Improving a minibinder against an Alcaligenaceae DUF4198 domain-containing protein

The target is a DUF4198 domain-containing protein from Alcaligenaceae.

Target sequence: MKHLAAILLSLSISGCTVQTKNSIVNVMGEFDERLAKNQIQEGTGTLNGSAFLLQRGGGVVTCAGRDVELIPVTDYAADRLRWIYGRAPAAGEVVRTDFMGMDRVNAQFTPDIPGYHTHKRVTKCDAQGEFSFQGLKDGQYFVIASVIWFVPSPQGGLLATKVKVSNGKAAKVIMSS

Starting binder sequence: LDNIFEKFFEFFSKNGRDLTEEDVEDFFEDAVEKSKDDSLSDDDFSDEELQYLLKRLLKFYKFLNLVF

Structure prediction before any mutation:
């Protein structure tokens, strides 16, 4: 069934040393499930945005074709993202994690709350590097956008910020770092 | 195998958090099998090179799974 992968693991090392131990990260912030579930229900607000990065050679890569996630702000979400990014995403700034740090983010969050993963919105970044979320309730959201290219290993990063949707109106965000 | 990271990212985007490490290993195994079936392929990967590539793919998976 897993002939090649099982053979490679067996041949390389006596089973025990191939398995990496994940760091256990205790998330102390509360996941307010009622808030999160209600916040992704239908409202009248809108979030429009764009995401891009500059390549070292001066080129521009956008989020075109990638998913963009919109996550209700809870203490749990903030603590989780603080660990990933080094600080919680905040309004008016954009934080980034890149693929040079993959080994340091080899962790498991505890508790891993199912509602954190399900109570969110997802959209696609269009061909122009722009995205839109319609029908939003008022509240604060984390936004995560992927700006990624391959040479052939992954380059770029995962951008995050915090936005506020107020008074059922449109909000705007430009994500770059 | 040259574009395995990009193909995996597309696979991850479609399947999301339902993926396990076993699914990643199966994805890799299938990609390796298709590489061997290509009669025009010049790729001769050693077992050590394949293991290294799989380890890198698993790290990429764990990173994506951590963030999303």

Every structure here, and every gain, loss or tie in binding, is computed rather than measured.

1. The first mutant is Arg17Glu/Phe60Asn/Phe63Tyr. Binder loop residue Arg17 forms a salt bridge with target Asp112 and rests against His117, close to the like-charged Arg80. On helix 3, Phe60 and Phe63 cover a hydrophobic target patch that includes Phe99 and Met102. If these changes are introduced, binding is predicted to weaken sharply, so the starting design remains the incumbent. No reliable bound arrangement emerges. Reversing the charge beside Asp112 and adding polar groups over a greasy patch could both hurt, but their effects cannot be separated here.

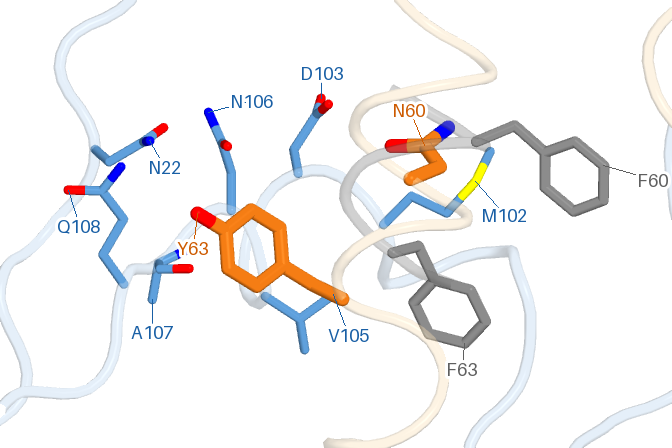
Phe63Tyr and Phe60Asn overlaid on the starting complex near target Met102, Asp103 and Val105, with old side chains gray, new ones orange and target residues blue. Only one of the repeated predictions is pictured each time, with dashes for its possible hydrogen bonds; the text counts only contacts that most of the models share.

2. Next is Phe9Leu/Phe28Leu/Glu29Lys. Phe9, on helix 1, lies against target Arg66, Ile148 and Phe150. On helix 2, Phe28 has no lasting target contact, while Glu29 meets the target's N-terminus from Met1 to Leu4. The predicted effect on binding is neutral, and the incumbent stays. The binder repositions, with Leu9 keeping the same partners and Lys29 letting go of the N-terminus. That grip may be dispensable, although new contacts elsewhere could be compensating.

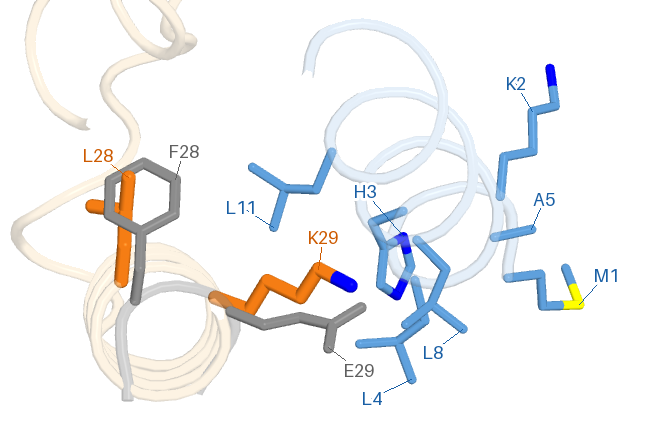
Glu29Lys and Phe28Leu with target Met1 through Ala5, Leu8 and Leu11.

3. Phe9Tyr/Glu29Leu/Lys59Pro revisits positions 9 and 29 and replaces helix 3's Lys59, which forms a salt bridge with target Asp103. Carrying these changes, the binder is expected to bind about as well as the incumbent, and they are not kept. Tyr9 trades target Phe150 for a hydrogen bond to the Asp67 backbone, Leu29 meets target Leu4 and Leu8, and Pro59 sits against target Met102 and Asp103. Proline usually strains a helix, so the tie may hide offsetting effects.

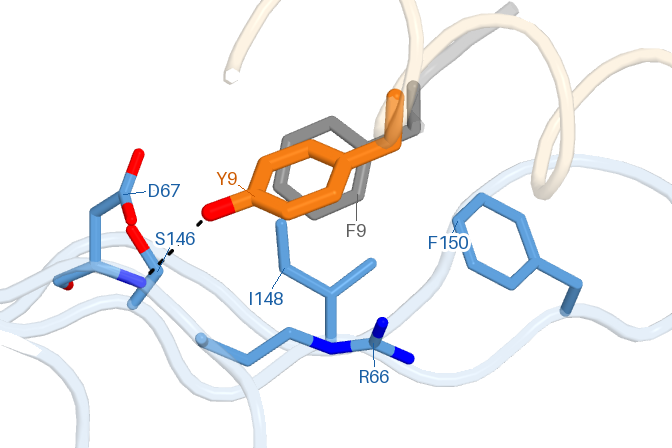
Phe9Tyr with target Arg66, Asp67, Ile148 and Phe150.

4. Glu25Asp shortens a helix 2 side chain that only grazes target Ala5 and Leu9. The prediction is a looser binder than the incumbent, so the change is dropped. Asp25 has no stable partner, and the binder settles differently, with its Phe5 leaving target Phe150, Ser153 and Pro154. Aspartate suits helices less well than glutamate, which might contribute, but the local contacts do not explain the result.

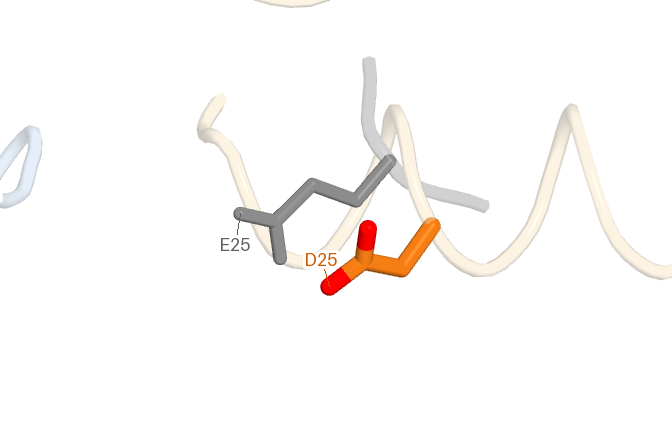
Glu25Asp, with the old binder overlaid on the new arrangement and no target residue near enough to draw.

5. Glu22Trp, also on helix 2, replaces the salt-bridge partner of target Lys2. With tryptophan introduced, binding is predicted to stay about the same, and the incumbent holds. Trp22 finds no steady partner, and binder Glu29 loses its hold on target His3. This again suggests that the target's N-terminus contributes little.

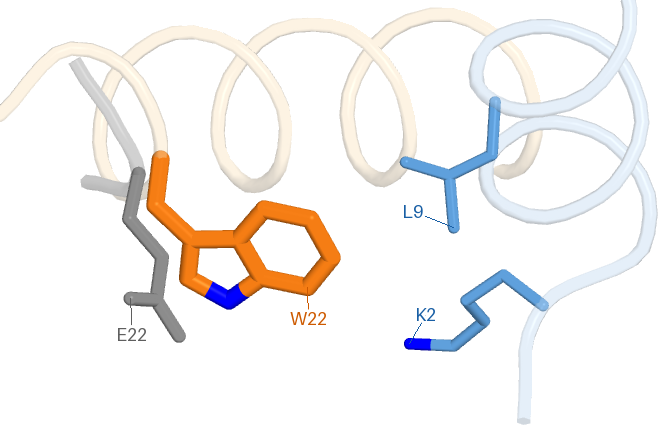
Glu22Trp with target Lys2 and Leu9.

6. Lys59Gly removes the helix 3 side chain that lies against target Asp103 and pairs with its charge. The computed effect on binding is favorable, and this mutant becomes the incumbent. Gly59 only brushes target Met102, Asp103 and Val105, while binder Glu29 slips off target Lys2 and His3. No new contact accounts for the gain. One plausible reading is that the helix passes so close to the target here that shedding bulk is worth more than the salt bridge.

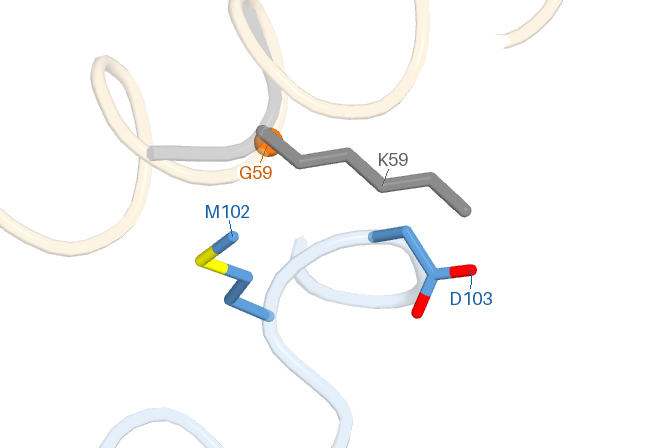
Lys59Gly with target Met102 and Asp103.

7. Phe11Leu/Lys62Arg/Phe63Leu is built on that Gly59 design. Phe11, on helix 1, makes no regular target contact. On helix 3, Lys62 hydrogen-bonds to target Asn106, and Phe63 touches target Thr97, Phe99, Val105 and Leu158. With these changes, the binder is predicted to be stronger than the incumbent, and all three carry forward. Arg62 lies along target Val105 and Asn106 and hydrogen-bonds to the Val105 backbone, while Leu63 keeps only Phe99. The binder moves, bringing its Tyr52 and Lys55 onto target Asp103 and its Arg56 onto Met102. A smaller residue at 63 may let helix 3 seat better, but no single change can take the credit.

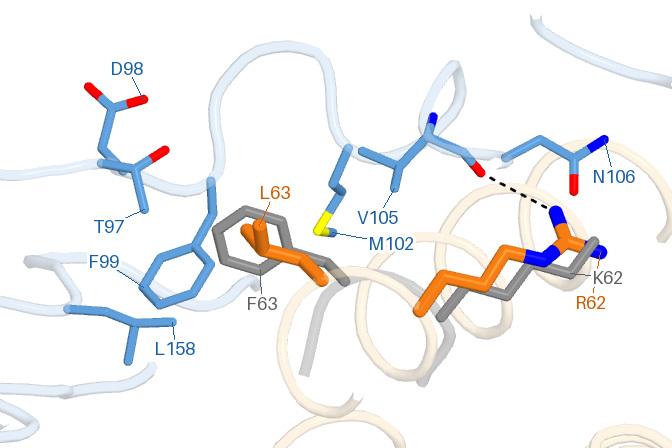
Phe63Leu and Lys62Arg with target Thr97, Phe99, Val105, Asn106 and Leu158.

8. Ile4Val/Ser13Gln/Lys55Gln alters two helix 1 residues with no persistent target contact, plus Lys55, which leans on target Asp103. The mutant is modelled as on par with the incumbent and is set aside. Gln13 skims target Gly65 and Arg66, and Gln55 keeps Asp103 while adding target Val18. A positive charge at 55 therefore seems unnecessary.

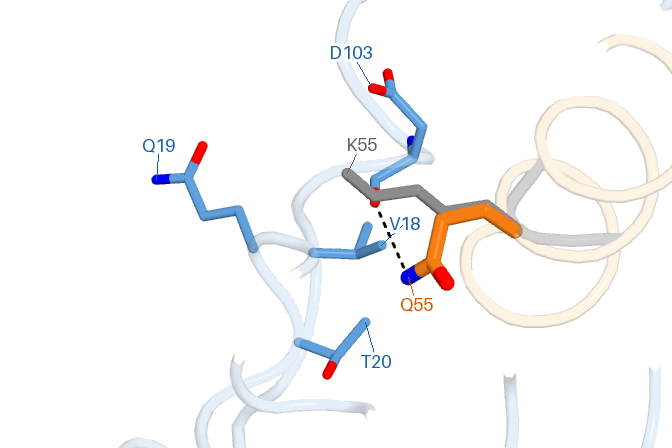
Lys55Gln with target Val18, Gln19, Thr20 and Asp103, the old binder overlaid on the new arrangement.

9. Arg17Ser changes only the loop arginine that pairs with target Asp112 and touches His117. If serine goes in, predicted binding falls steeply, so Arg17 stays. The mutant has no dependable docked structure. Serine is short and uncharged, and the likely inference is that arginine's salt bridge and packing anchor this loop, outweighing any repulsion from target Arg80.

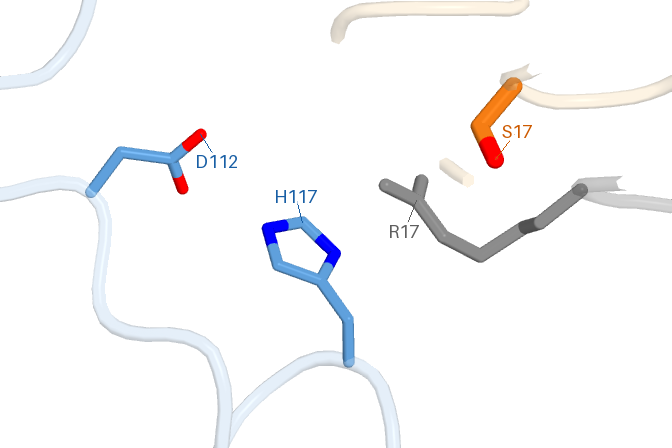
Arg17Ser with target Asp112 and His117.

10. Asn3Gly affects a loop residue near the binder's N-terminus that has no lasting target contact. Its computed effect on binding is essentially nil, and it is not adopted. Gly3 finds no partner either, as fits a position outside the interface.

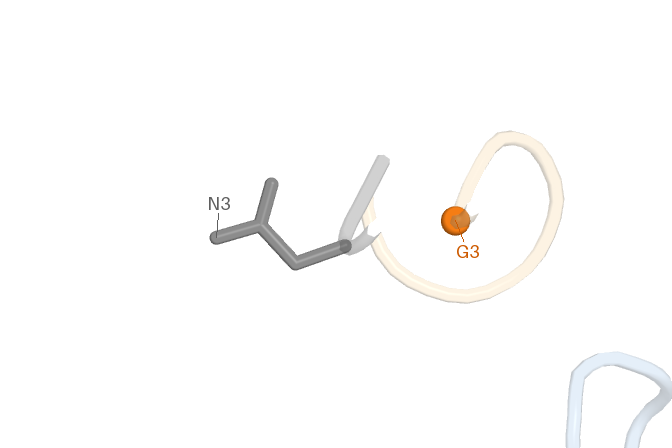
Asn3Gly, with no target residue close enough to show.

11. Gly59Ile puts a branched side chain where glycine lightly touches target Met102 and Val105. Carrying it, the binder is expected to be weaker than the incumbent, so glycine remains. Ile59 does pack against both residues, but binder Tyr52 and Lys55 lose target Asp103, and binder Phe5 loses Met102. The side chain probably acts as a wedge, gaining local contact at its neighbors' expense.

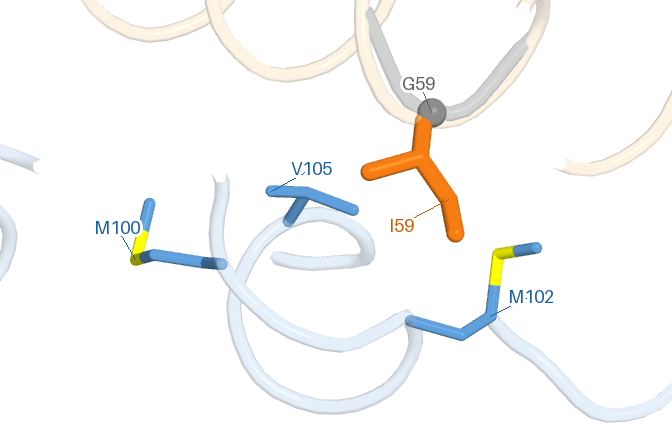
Gly59Ile with target Met100, Met102 and Val105, the old binder overlaid on the new arrangement.

12. Gly59Gln/Leu64Lys/Phe68Tyr combines position 59 with two residues near the binder's C-terminus. Leu64, on helix 3, touches target Leu158. The terminal Phe68 lies against target Glu69, Ile144 and Leu158, and its backbone hydrogen-bonds to target Lys120. The prediction is a far looser binder, and the incumbent stands. No trustworthy complex is available to inspect. Crowding at 59, a charge beside Leu158 and a hydroxyl near Ile144 are all possible causes.

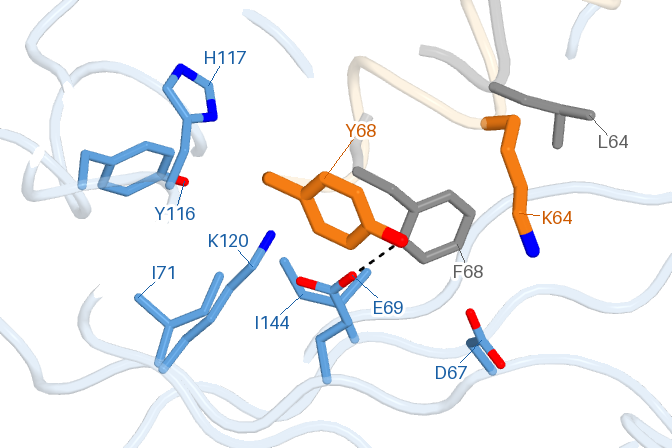
Phe68Tyr and Leu64Lys with target Glu69, His117, Lys120 and Ile144.

13. Arg56Leu/Leu64Phe/Phe68Met changes the same C-terminal pair along with helix 3's Arg56, which contacts target Met102 and Asp103 and hydrogen-bonds to Ser153. If these go in, binding is predicted to weaken greatly, so none is kept. Leu56 lacks the hydrogen bond, Phe64 spreads onto target Phe99 and Ile148, and Met68 no longer reaches Leu158. Binder Phe60 also loses target Phe150, and binder Phe9 loses Arg66. The blame cannot be assigned, but hydrophobicity alone seems insufficient without the matching shape.

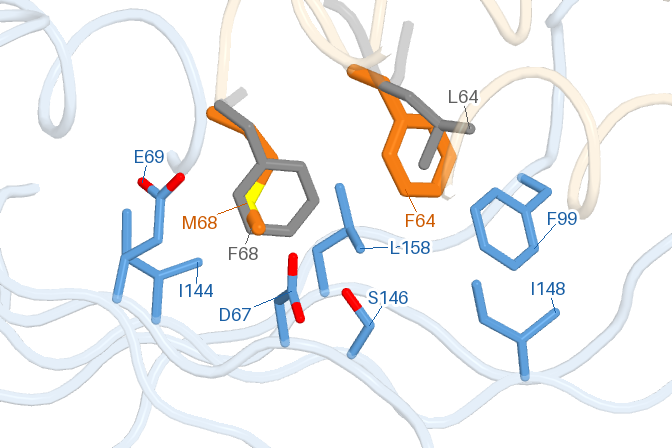
Phe68Met and Leu64Phe with target Glu69, Phe99, Ile144, Ile148 and Leu158.

14. Arg17Ala trims the partner of target Asp112 and His117 to a methyl group. The predicted effect is strongly unfavorable, and the incumbent is retained. The binder docks differently, leaving Ala17 in faint contact with target Asn22 and Asn106 and pulling binder Phe5 off target Met102, Phe150 and Ser153. Together with the serine result, this suggests that Arg17 helps position the whole binder.

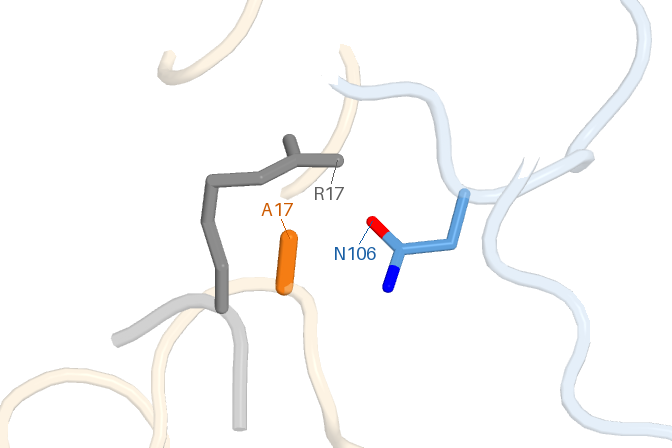
Arg17Ala with target Asn106, the old binder overlaid on the new arrangement.

15. Arg56Glu reverses the charge of the residue touching target Met102, Asp103 and Ser153. With glutamate there, the binder is predicted to be about as strong as the incumbent, which stays. Glu56 still lies against Met102 and Asp103 but lacks the Ser153 hydrogen bond. Neither that bond nor the positive charge appears essential, which points suspicion in mutant 13 toward positions 64 and 68, without clearing Leu56.

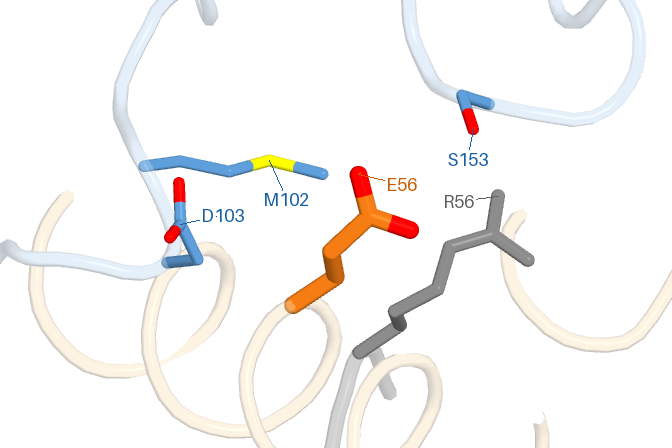
Arg56Glu with target Met102, Asp103 and Ser153.

16. Phe9Arg/Lys55Ile/Gly59Ile replaces the ring against target Arg66, Ile148 and Phe150, the lysine against Asp103, and the glycine beside Met102 and Val105. This mutant is computed to bind much more loosely than the incumbent and is discarded. In a rearranged complex, Arg9 keeps only Phe150, Ile55 moves to target Val18, and Ile59 presses on target Phe99, Met102 and Val105. Ile59 is already unfavorable alone, and placing a positive charge near target Arg66 may add to the damage.

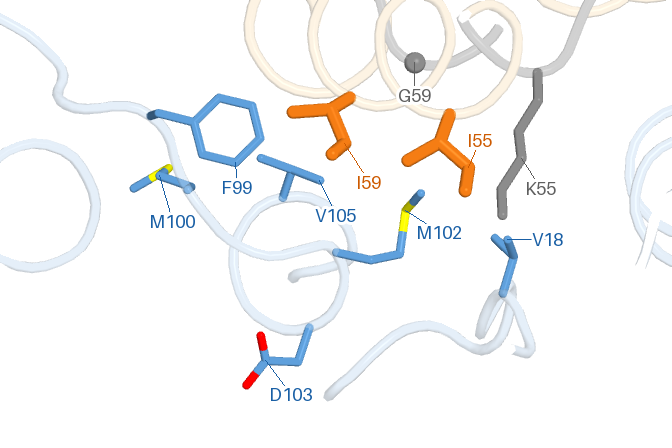
Gly59Ile and Lys55Ile with target Val18, Phe99, Met102, Asp103 and Val105.

The best design overall is mutant 7, which carries Phe11Leu/Lys59Gly/Lys62Arg/Phe63Leu relative to the start. It is predicted to bind far better than the starting binder, and its interface is modelled with confidence.

Final binder sequence: LDNIFEKFFELFSKNGRDLTEEDVEDFFEDAVEKSKDDSLSDDDFSDEELQYLLKRLLGFYRLLNLVF

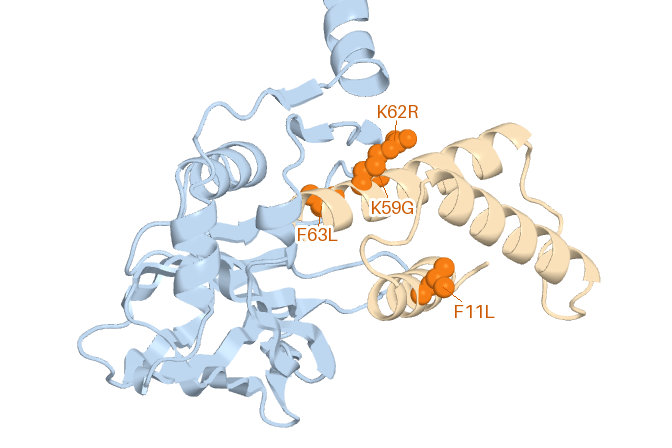
The final complex, with the target pale blue, the binder pale orange and the side chains that differ from the start as orange spheres.

For this target, the predictions favor a well-fitted hydrophobic face with a charged anchor. Binder Phe5, Phe9 and Phe60 gather around target Phe150, and binder Phe60 and Leu63 cover target Phe99. Binder Leu64, Val67 and Phe68 share the target's Ile144 and Leu158 surface, while binder Leu66 sits among target Trp83, Ile84 and Phe109. The case for Phe5, Leu66 and Val67 rests on modelled contacts alone, since none is changed. The anchor is Arg17, whose long, positive side chain reaches target Asp112 and His117.

Along helix 3, the predictions favor glycine at 59, with arginine at 62 and leucine at 63 supported only as a set with Leu11. They tolerate the single changes tried at 3, 22 and 56, and, in combination with others, leucine or tyrosine at 9. They argue against replacing Arg17, putting a bulky residue such as isoleucine at 59, or shortening Glu25 to aspartate. Less certainly, because those changes come in groups, they also disfavor charge at 9 or 64, a polar residue at 60, and reshaping the Leu64 and Phe68 pair.